Designing a minibinder against ribosomal protein L30e

How can a small helical protein hold on to a surface that mixes positive charges, exposed backbone and greasy side chains? Charges and backbone groups need partners to replace the water they lose on binding, while hydrocarbon needs a close-fitting cover. That is the problem posed by this site on the 50S ribosomal protein L30e from a Thermoplasmatota archaeon. Nothing here is measured in a laboratory: every structure and every effect on binding is a computed prediction.

Target sequence: MVDVEKAFKNMVKNGTVIFGNRQTRLTIKDGKAKLVVFSKNCPFFDDVTDLAKKHDVSMYQAKVNSVELGSICGKMYAVSMFAVIDDGGVNINQLVNQR

Starting binder, 63 residues: SRRALLDAIEDAEDNAMKYENKLYGDQNVPAYKGLTPRERAYFERKLRDYKREKDRLLREFAQ

Backbone model:
Amino acid sequence: MVDVEKAFKNMVKNGTVIFGNRQTRLTIKDGKAKLVVFSKNCPFFDDVTDLAKKHDVSMYQAKVNSVELGSICGKMYAVSMFAVIDDGGVNINQLVNQR
Amino acid sequence: SRRALLDAIEDAEDNAMKYENKLYGDQNVPAYKGLTPRERAYFERKLRDYKREKDRLLREFAQ
Repeated sequence: MVDVEKAFKNMVKNGTVIFGNRQTRLTIKDGKAKLVVFSKNCPFFDDVTDLAKKHDVSMYQAKVNSVELGSICGKMYAVSMFAVIDDGGVNINQLVNQR
Repeated sequence: SRRALLDAIEDAEDNAMKYENKLYGDQNVPAYKGLTPRERAYFERKLRDYKREKDRLLREFAQ
């Protein structure tokens, strides 16, 4: 069982992630995104999930709100979503499938 | 409108990210160097204002 909070911290620390709705959409379209992570009540959920599906990008909706997700990622602002380009050694398939 | 609210949230998010990066940097973007106390105070105010605006808009969206 992957510890979700630790996985997010490791992606940020050891991998490469991009924060924000606009940058996430660009990362998906460029074919660089391995995973998109959403906060629990992400306002852009429908729009971004449609785009991610079209590009065969894995998705994970966190159980925390955007303020908590921001804190986990070491940000001083609320994070509604982020894209993962380099997973930093985190097992994305296990993370997505354990939900 | 709902679209206008989503646009405002996205703008507030982008601006909060911009000012946090200027102050503290990110794994991909270094912080600004040599900020005067006045410049730092300005960026800190902008970050604070956009964080508050985003929080307010998110609460409005959740209603």

The binder's first helix runs past the target's Pro43 and Phe44, then Asn21 and Arg22, and on to Met76 and Tyr77. A loop reaches the target strand around Val17, and the second helix returns past the target's Ala78 and Pro43. Each trial mutates the best design so far, called the working design, and is compared with it. Mutations always refer to the binder.

1. Q: How does E10G+D55E change affinity for the target? A: It probably lowers it, and the working design stays. The binder's Glu10, in the first helix, forms salt bridges with the target's Arg22 and Arg25, hydrogen-bonds to Asn21 and lies against Phe44. Asp55, in the second helix, has no steady partner. The variant cannot be placed reliably on the target. Glycine has no side chain and tends to loosen helices, so it is the likelier cause, though the mutations are not tested apart.

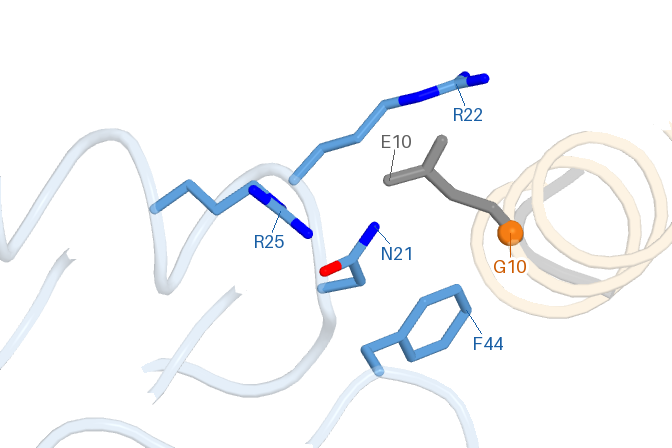
E10G near the target's Asn21, Arg22, Arg25 and Phe44, with the old side chain in gray, the new one in orange and target residues in blue. Throughout, dashed lines are the polar contacts of just the one model drawn; the description keeps to bonds found in a majority of the models.

2. Q: What consequence does E13V+M17I have for binding? A: Binding is predicted to become weaker, so neither mutation is kept. In the binder's first helix, Glu13 rests on the target's Gly20 and hydrogen-bonds to the backbone of Asn21, while Met17 covers Phe19, Gly20 and Tyr77. No dependable arrangement emerges for the variant. Valine cannot make that hydrogen bond, and both replacements branch close to the backbone, which may suit this patch less than long, flexible side chains do.

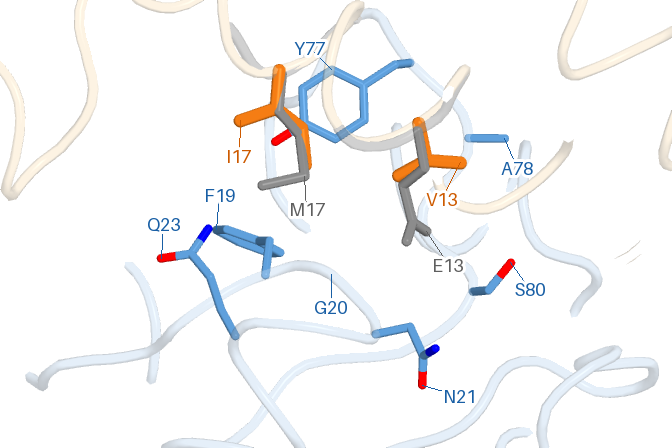
E13V+M17I laid onto the earlier design's pose, near the target's Phe19, Gly20, Asn21 and Tyr77.

3. Q: Does the E10D variant enhance binding? A: No, predicted binding is about the same, and Glu10 stays. The shorter Asp10 keeps the salt bridge to the target's Arg22, the hydrogen bond to Asn21 and the contact with Phe44, but loses Arg25. The binder's Glu13 also gains a hydrogen bond to the target's Ser80. Either acid seems to serve at position 10, and reaching Arg25 appears optional.

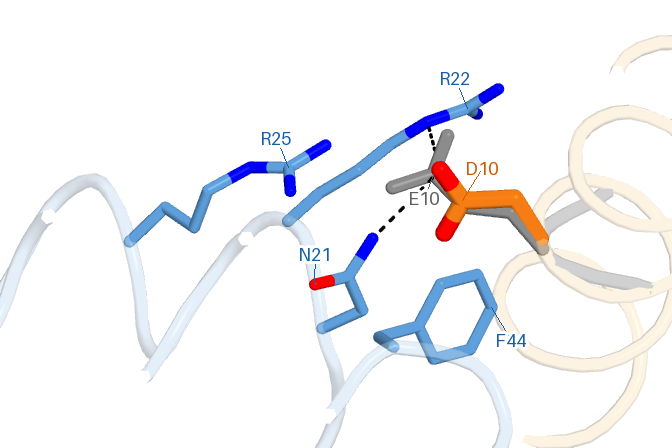
E10D beside the target's Asn21, Arg22, Arg25 and Phe44.

4. Q: How does Q27K change affinity for the target? A: It probably leaves it about unchanged, and the mutation is not adopted. In the binder's loop, Gln27 hydrogen-bonds to the backbone of the target's Val12, Gly15 and Val17. Lys27 bonds instead to the backbone of Lys13 and Gly15. Both side chains can donate hydrogen bonds to carbonyl oxygens, and the exact partners seem to matter little.

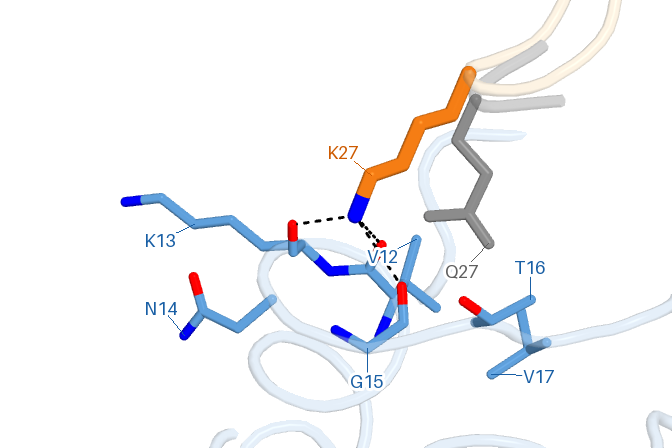
Q27K beside the target's stretch from Val12 to Val17.

5. Q: What consequence does E20N+Y32A have for binding? A: Binding is predicted to become stronger, and this becomes the working design. Glu20, in the binder's first helix, lies against the target's Lys75, Met76 and Tyr77 and hydrogen-bonds to the Met76 backbone. Asn20 touches only Tyr77. Loop position 32 has no steady target contact before or after. Elsewhere, the binder's Glu13 gains a hydrogen bond to the target's Ser80, and Asp14 nestles less closely against Arg22 while keeping its salt bridge. These contacts do not readily explain the gain. Removing a charge from a partly greasy patch may help, but neither mutation can be credited alone.

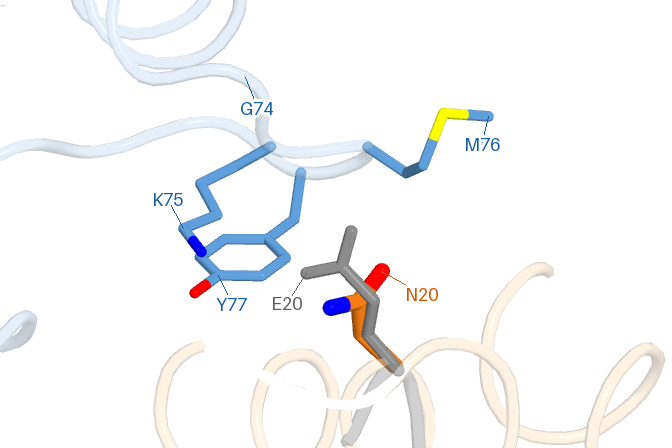
E20N next to the target's Gly74, Lys75, Met76 and Tyr77.

6. Q: Does the N20M+K51R variant enhance binding? A: No, it is predicted to reduce binding, and it is set aside. Met20 keeps the contact with the target's Tyr77 and adds Met76. In the binder's second helix, Arg51 hydrogen-bonds to the target's Met76 backbone just as Lys51 does. The contacts do not account for the loss, a reminder that touching more of the target need not improve a design.

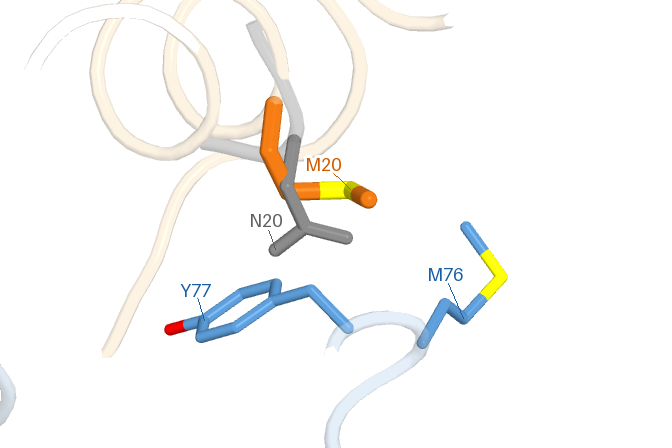
N20M next to the target's Met76 and Tyr77.

7. Q: How does E13R change affinity for the target? A: It probably lowers it greatly, so Glu13 remains. In the working design this glutamate sits on the target's Gly20 and hydrogen-bonds to Ser80 and the Asn21 backbone. With arginine, the binder's position becomes uncertain. The target's Asn21 lies at the start of a helix, where free backbone NH groups typically welcome a carboxylate. Arginine is bulkier, cannot accept such a bond and brings positive charge near the target's Arg22. This single mutation points directly to position 13 as sensitive.

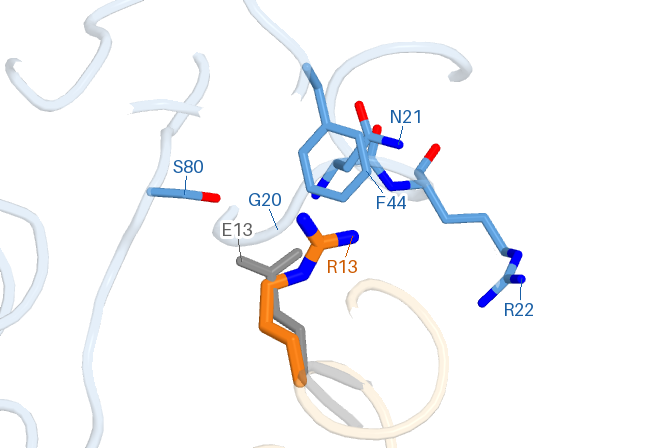
E13R laid onto the earlier design's pose, near the target's Gly20, Asn21, Arg22 and Ser80.

8. Q: What consequence does E10F+L58E have for binding? A: Binding is expected to become much weaker, and the pair is dropped. Phenylalanine cannot reproduce the salt bridges of the binder's Glu10 to the target's Arg22 and Arg25, or its hydrogen bond to Asn21. Leu58, in the binder's second helix, covers the target's Pro43, a hydrocarbon ring with little to offer a glutamate. The variant has no trustworthy placement, and either mismatch could be responsible.

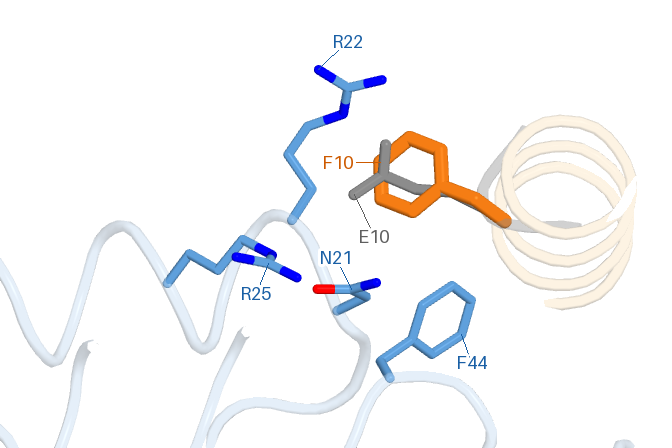
E10F beside the target's Asn21, Arg22, Arg25 and Phe44.

9. Q: Does the D14W+M17H variant enhance binding? A: No, it is predicted to reduce binding sharply, and the working design stands. In the binder's first helix, Asp14 pairs with the target's Arg22, and Met17 spreads over Phe19, Gly20 and Tyr77. Tryptophan removes the charge, while histidine puts a rigid, polar ring in place of a pliable chain. The variant does not settle convincingly on the target, so the two effects cannot be untangled.

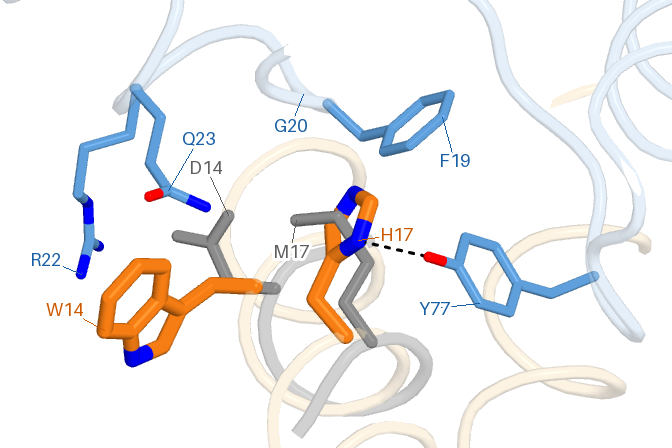
D14W+M17H near the target's Phe19, Gly20, Arg22, Gln23 and Tyr77.

10. Q: How does G34N change affinity for the target? A: It probably makes little difference, and Gly34 stays. Neither residue at this position in the binder's loop makes a steady target contact. Asparagine can adopt many of the backbone turns that glycine allows, which may be why the loop tolerates it.

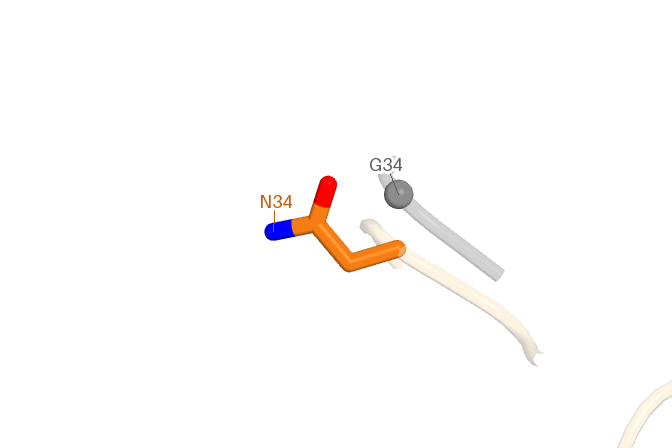
G34N, with no target residue close enough to be drawn.

11. Q: What consequence does E10Y+E13T have for binding? A: Predicted binding becomes far weaker, and both glutamates are retained. Together, the binder's Glu10 and Glu13 engage the side chain and backbone of the target's Asn21, as well as Arg22, Arg25 and Ser80. The variant yields no credible complex. Tyrosine and threonine can form hydrogen bonds, but they lack the charge and differ in reach, so polarity alone seems insufficient for this pair of positions.

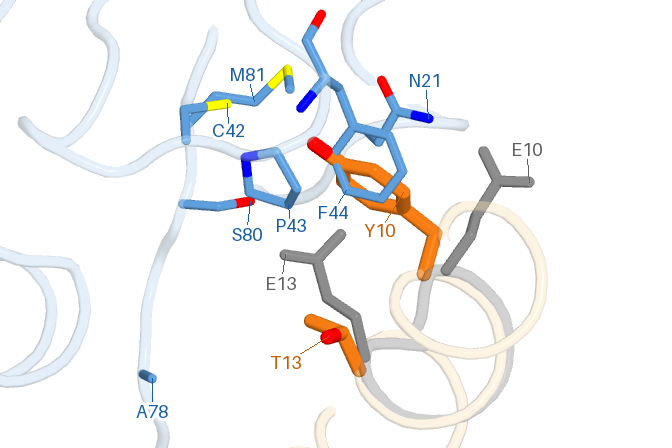
E10Y+E13T laid onto the earlier design's pose, near the target's Asn21, Pro43, Phe44 and Ser80.

12. Q: Does the D26Y+Q27M variant enhance binding? A: No, it is expected to reduce binding greatly, and it is not carried forward. In the working design's loop, Asp26 forms a salt bridge with the target's Lys75, and Gln27 hydrogen-bonds to the backbone of Val12 and Val17. Where the variant would sit is unclear. The cause might be the lost polar contacts, or two large, greasy side chains disturbing the loop.

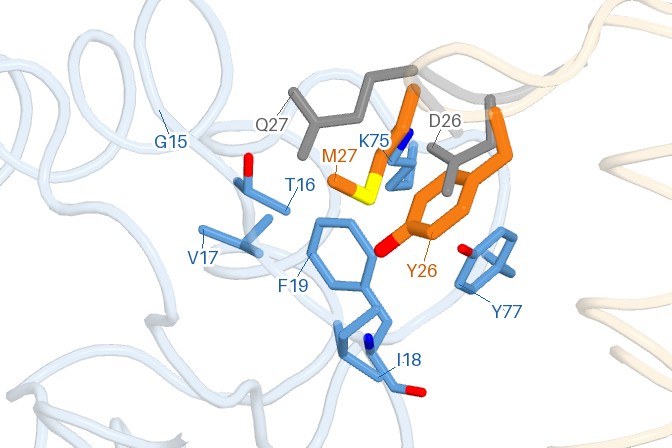
D26Y+Q27M laid onto the earlier design's pose, near the target's Gly15, Val17, Lys75 and Tyr77.

13. Q: How does K54L change affinity for the target? A: It probably raises it greatly, and the variant becomes the working design. Lys54, in the binder's second helix, hydrogen-bonds to the backbone of the target's Ala78, whereas Leu54 makes a nonpolar contact with that alanine. The binder's Ala16 also comes against the target's Tyr77. The gain comes even though the binder's Arg3, Glu13 and Lys51 lose their polar links to the target's Asp47, Ser80 and Met76, respectively. A likely reason is that leucine buries surface here without the cost of stripping water from a charge.

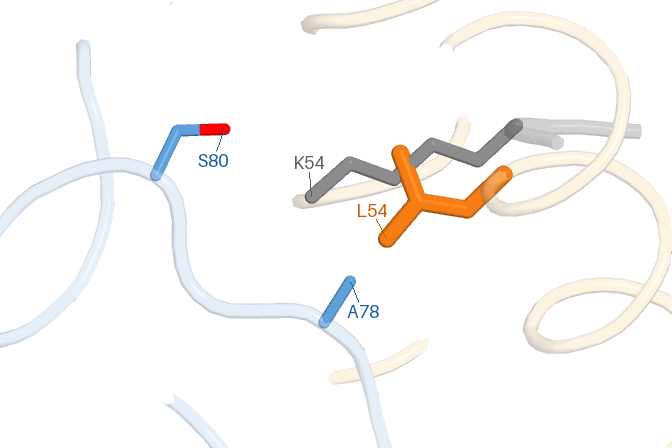
K54L beside the target's Ala78 and Ser80.

14. Q: What consequence does N20Y+Q27G have for binding? A: Binding is computed to become stronger, and both mutations enter the working design. Where Asn20 touches only the target's Tyr77, Tyr20 lies along Lys75, Met76 and Tyr77 and hydrogen-bonds to the Gly74 backbone. Gly27 gives up the glutamine's bonds to the target backbone, and the binder's Asp26 loses its salt bridge to Lys75. A broad ring with a polar tip plausibly suits this target loop, although glycine may contribute too. The loop's lost contacts appear dispensable here, which makes them a less convincing explanation for trial 12.

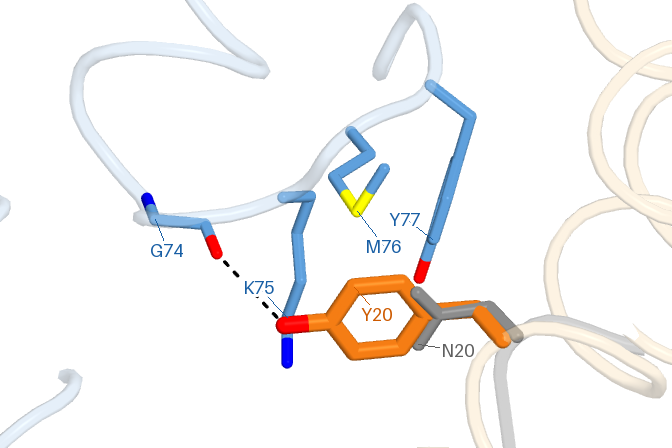
N20Y next to the target's Gly74, Lys75, Met76 and Tyr77.

15. Q: Does the R52A+F61L variant enhance binding? A: No, it is predicted to reduce binding substantially, and it is discarded. Both positions lie in the binder's second helix, and position 52 has no steady target contact in either form. Phe61 rests on the target's Pro43, but the variant binds in a different orientation, with Leu61 against Arg22. Aromatic rings stack well on proline, so Phe61 may help hold the binder in register, though an indirect effect of R52A is possible.

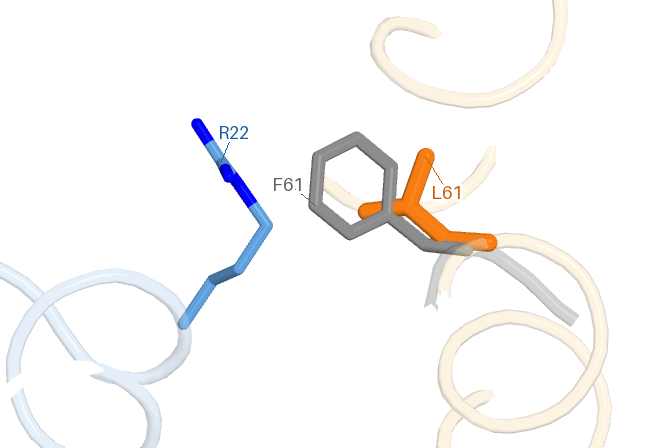
F61L near the target's Arg22, with the old binder laid onto the new pose.

16. Q: How does E10V+L58D change affinity for the target? A: It probably lowers it a great deal, so the working design is unchanged. Valine cannot supply the salt bridge from the binder's Glu10 to the target's Arg22, or the hydrogen bond to Asn21. Aspartate replaces the leucine covering the target's Pro43 with a charge. No reliable binding mode is found. This echoes trial 8, and again the blame cannot be divided.

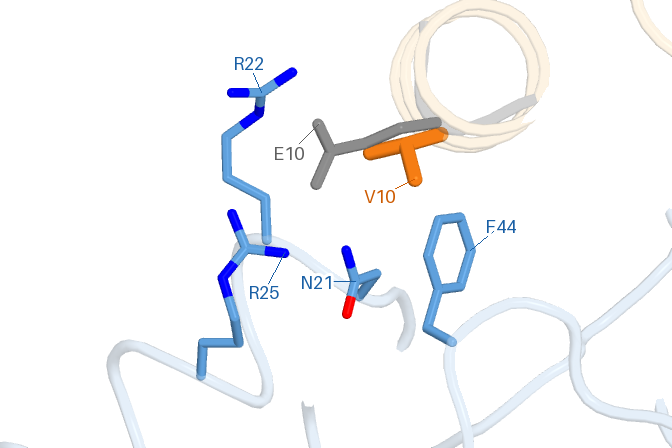
E10V laid onto the earlier design's pose, near the target's Asn21, Arg22, Arg25 and Phe44.

17. Q: What consequence does A16V+M17Q have for binding? A: Hardly any is predicted, and the pair is not adopted. Val16, in the binder's first helix, touches the target's Tyr77 as alanine does. Gln17 keeps methionine's contacts with Phe19 and Tyr77, loses Gly20 and adds a hydrogen bond to the Phe19 backbone. Meanwhile the binder's Glu13 slips off the target's Gly20, Tyr20 loses its bond to Gly74, and Tyr24 leaves Met76. Gains and losses may cancel. Glutamine resembles methionine in length and flexibility, which could be why it is tolerated in this pairing.

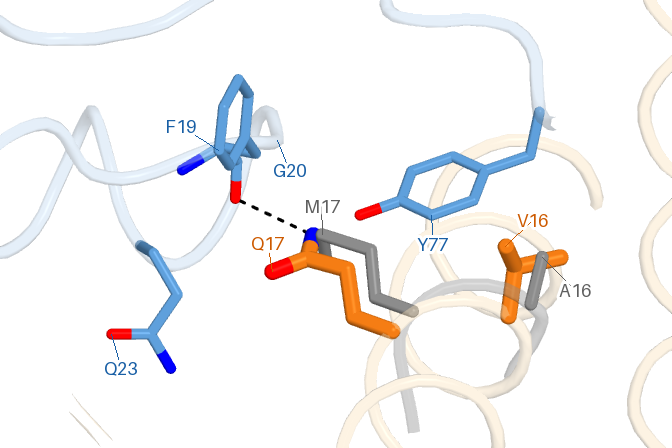
A16V+M17Q near the target's Phe19, Gly20, Gln23 and Tyr77.

18. Q: Does the E10R+D14W variant enhance binding? A: No, it is predicted to reduce binding, and it is not kept. The binder's Arg10 still hydrogen-bonds to the target's Asn21 and touches Phe44, and Trp14 leans on Arg22 and Gln23. However, neither forms the salt bridge to Arg22 that Glu10 and Asp14 each provide. The loss suggests that this arginine is better met with negative charge than with a ring and another positive charge.

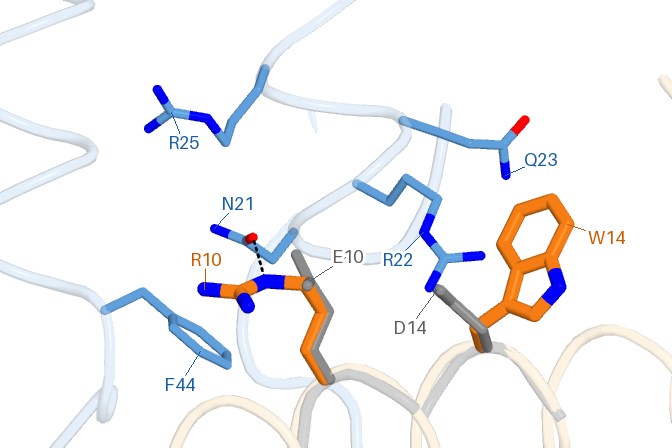
E10R+D14W beside the target's Asn21, Arg22, Gln23, Arg25 and Phe44.

The best design overall comes from trial 14 and differs from the start by E20Y+Q27G+Y32A+K54L. Its predicted binding is far better than that of the starting binder, and its interface is modelled with confidence.

Final sequence: SRRALLDAIEDAEDNAMKYYNKLYGDGNVPAAKGLTPRERAYFERKLRDYKRELDRLLREFAQ

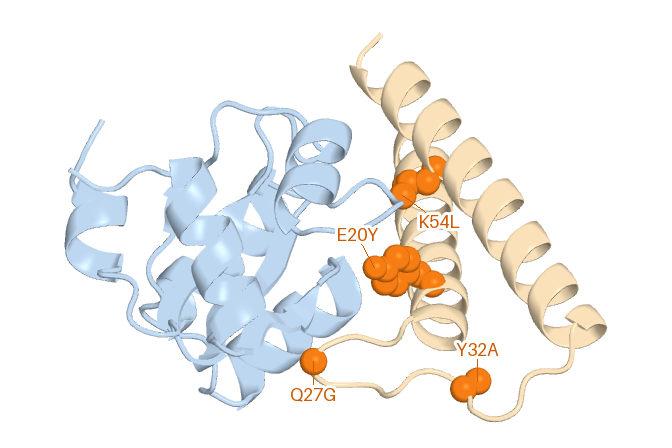
The whole final complex, with the target in pale blue, the binder in pale orange and the side chains that differ from the start as orange spheres.

So what does this target want? Around its Asn21 and Arg22, the predictions favor acids on the binder's first helix: Glu13 against the backbone, glutamate or aspartate at position 10, and Asp11 and Asp14 as further partners for the arginine. The evidence is most direct at position 13, since position 14 changes only alongside other mutations and position 11 is never varied.

On either side, the predictions favor nonpolar cover. Leu54 on the target's Ala78 is the clearest single gain. The binder's Leu6 and Ile9 cover the target's Pro43 and Phe44, with Leu58 and Phe61 joining them at the proline. A long, unbranched side chain such as Met17 suits the target's Phe19 and Tyr77, and the binder's Tyr20 spans the target loop from Gly74 to Tyr77, with Tyr24, Leu47 and Lys51 gathered around the target's Met76. The binder's Asn28 holds the target's Val17 backbone, while the hydrogen bonds from position 27 appear expendable.

The predictions argue against arginine at binder position 13 and a return to lysine at 54. With less certainty, because the mutations come in pairs, they also discourage removing the acids that face Arg22, placing charge or a smaller side chain against Pro43, and putting bulky, greasy residues at binder positions 26 and 27 together.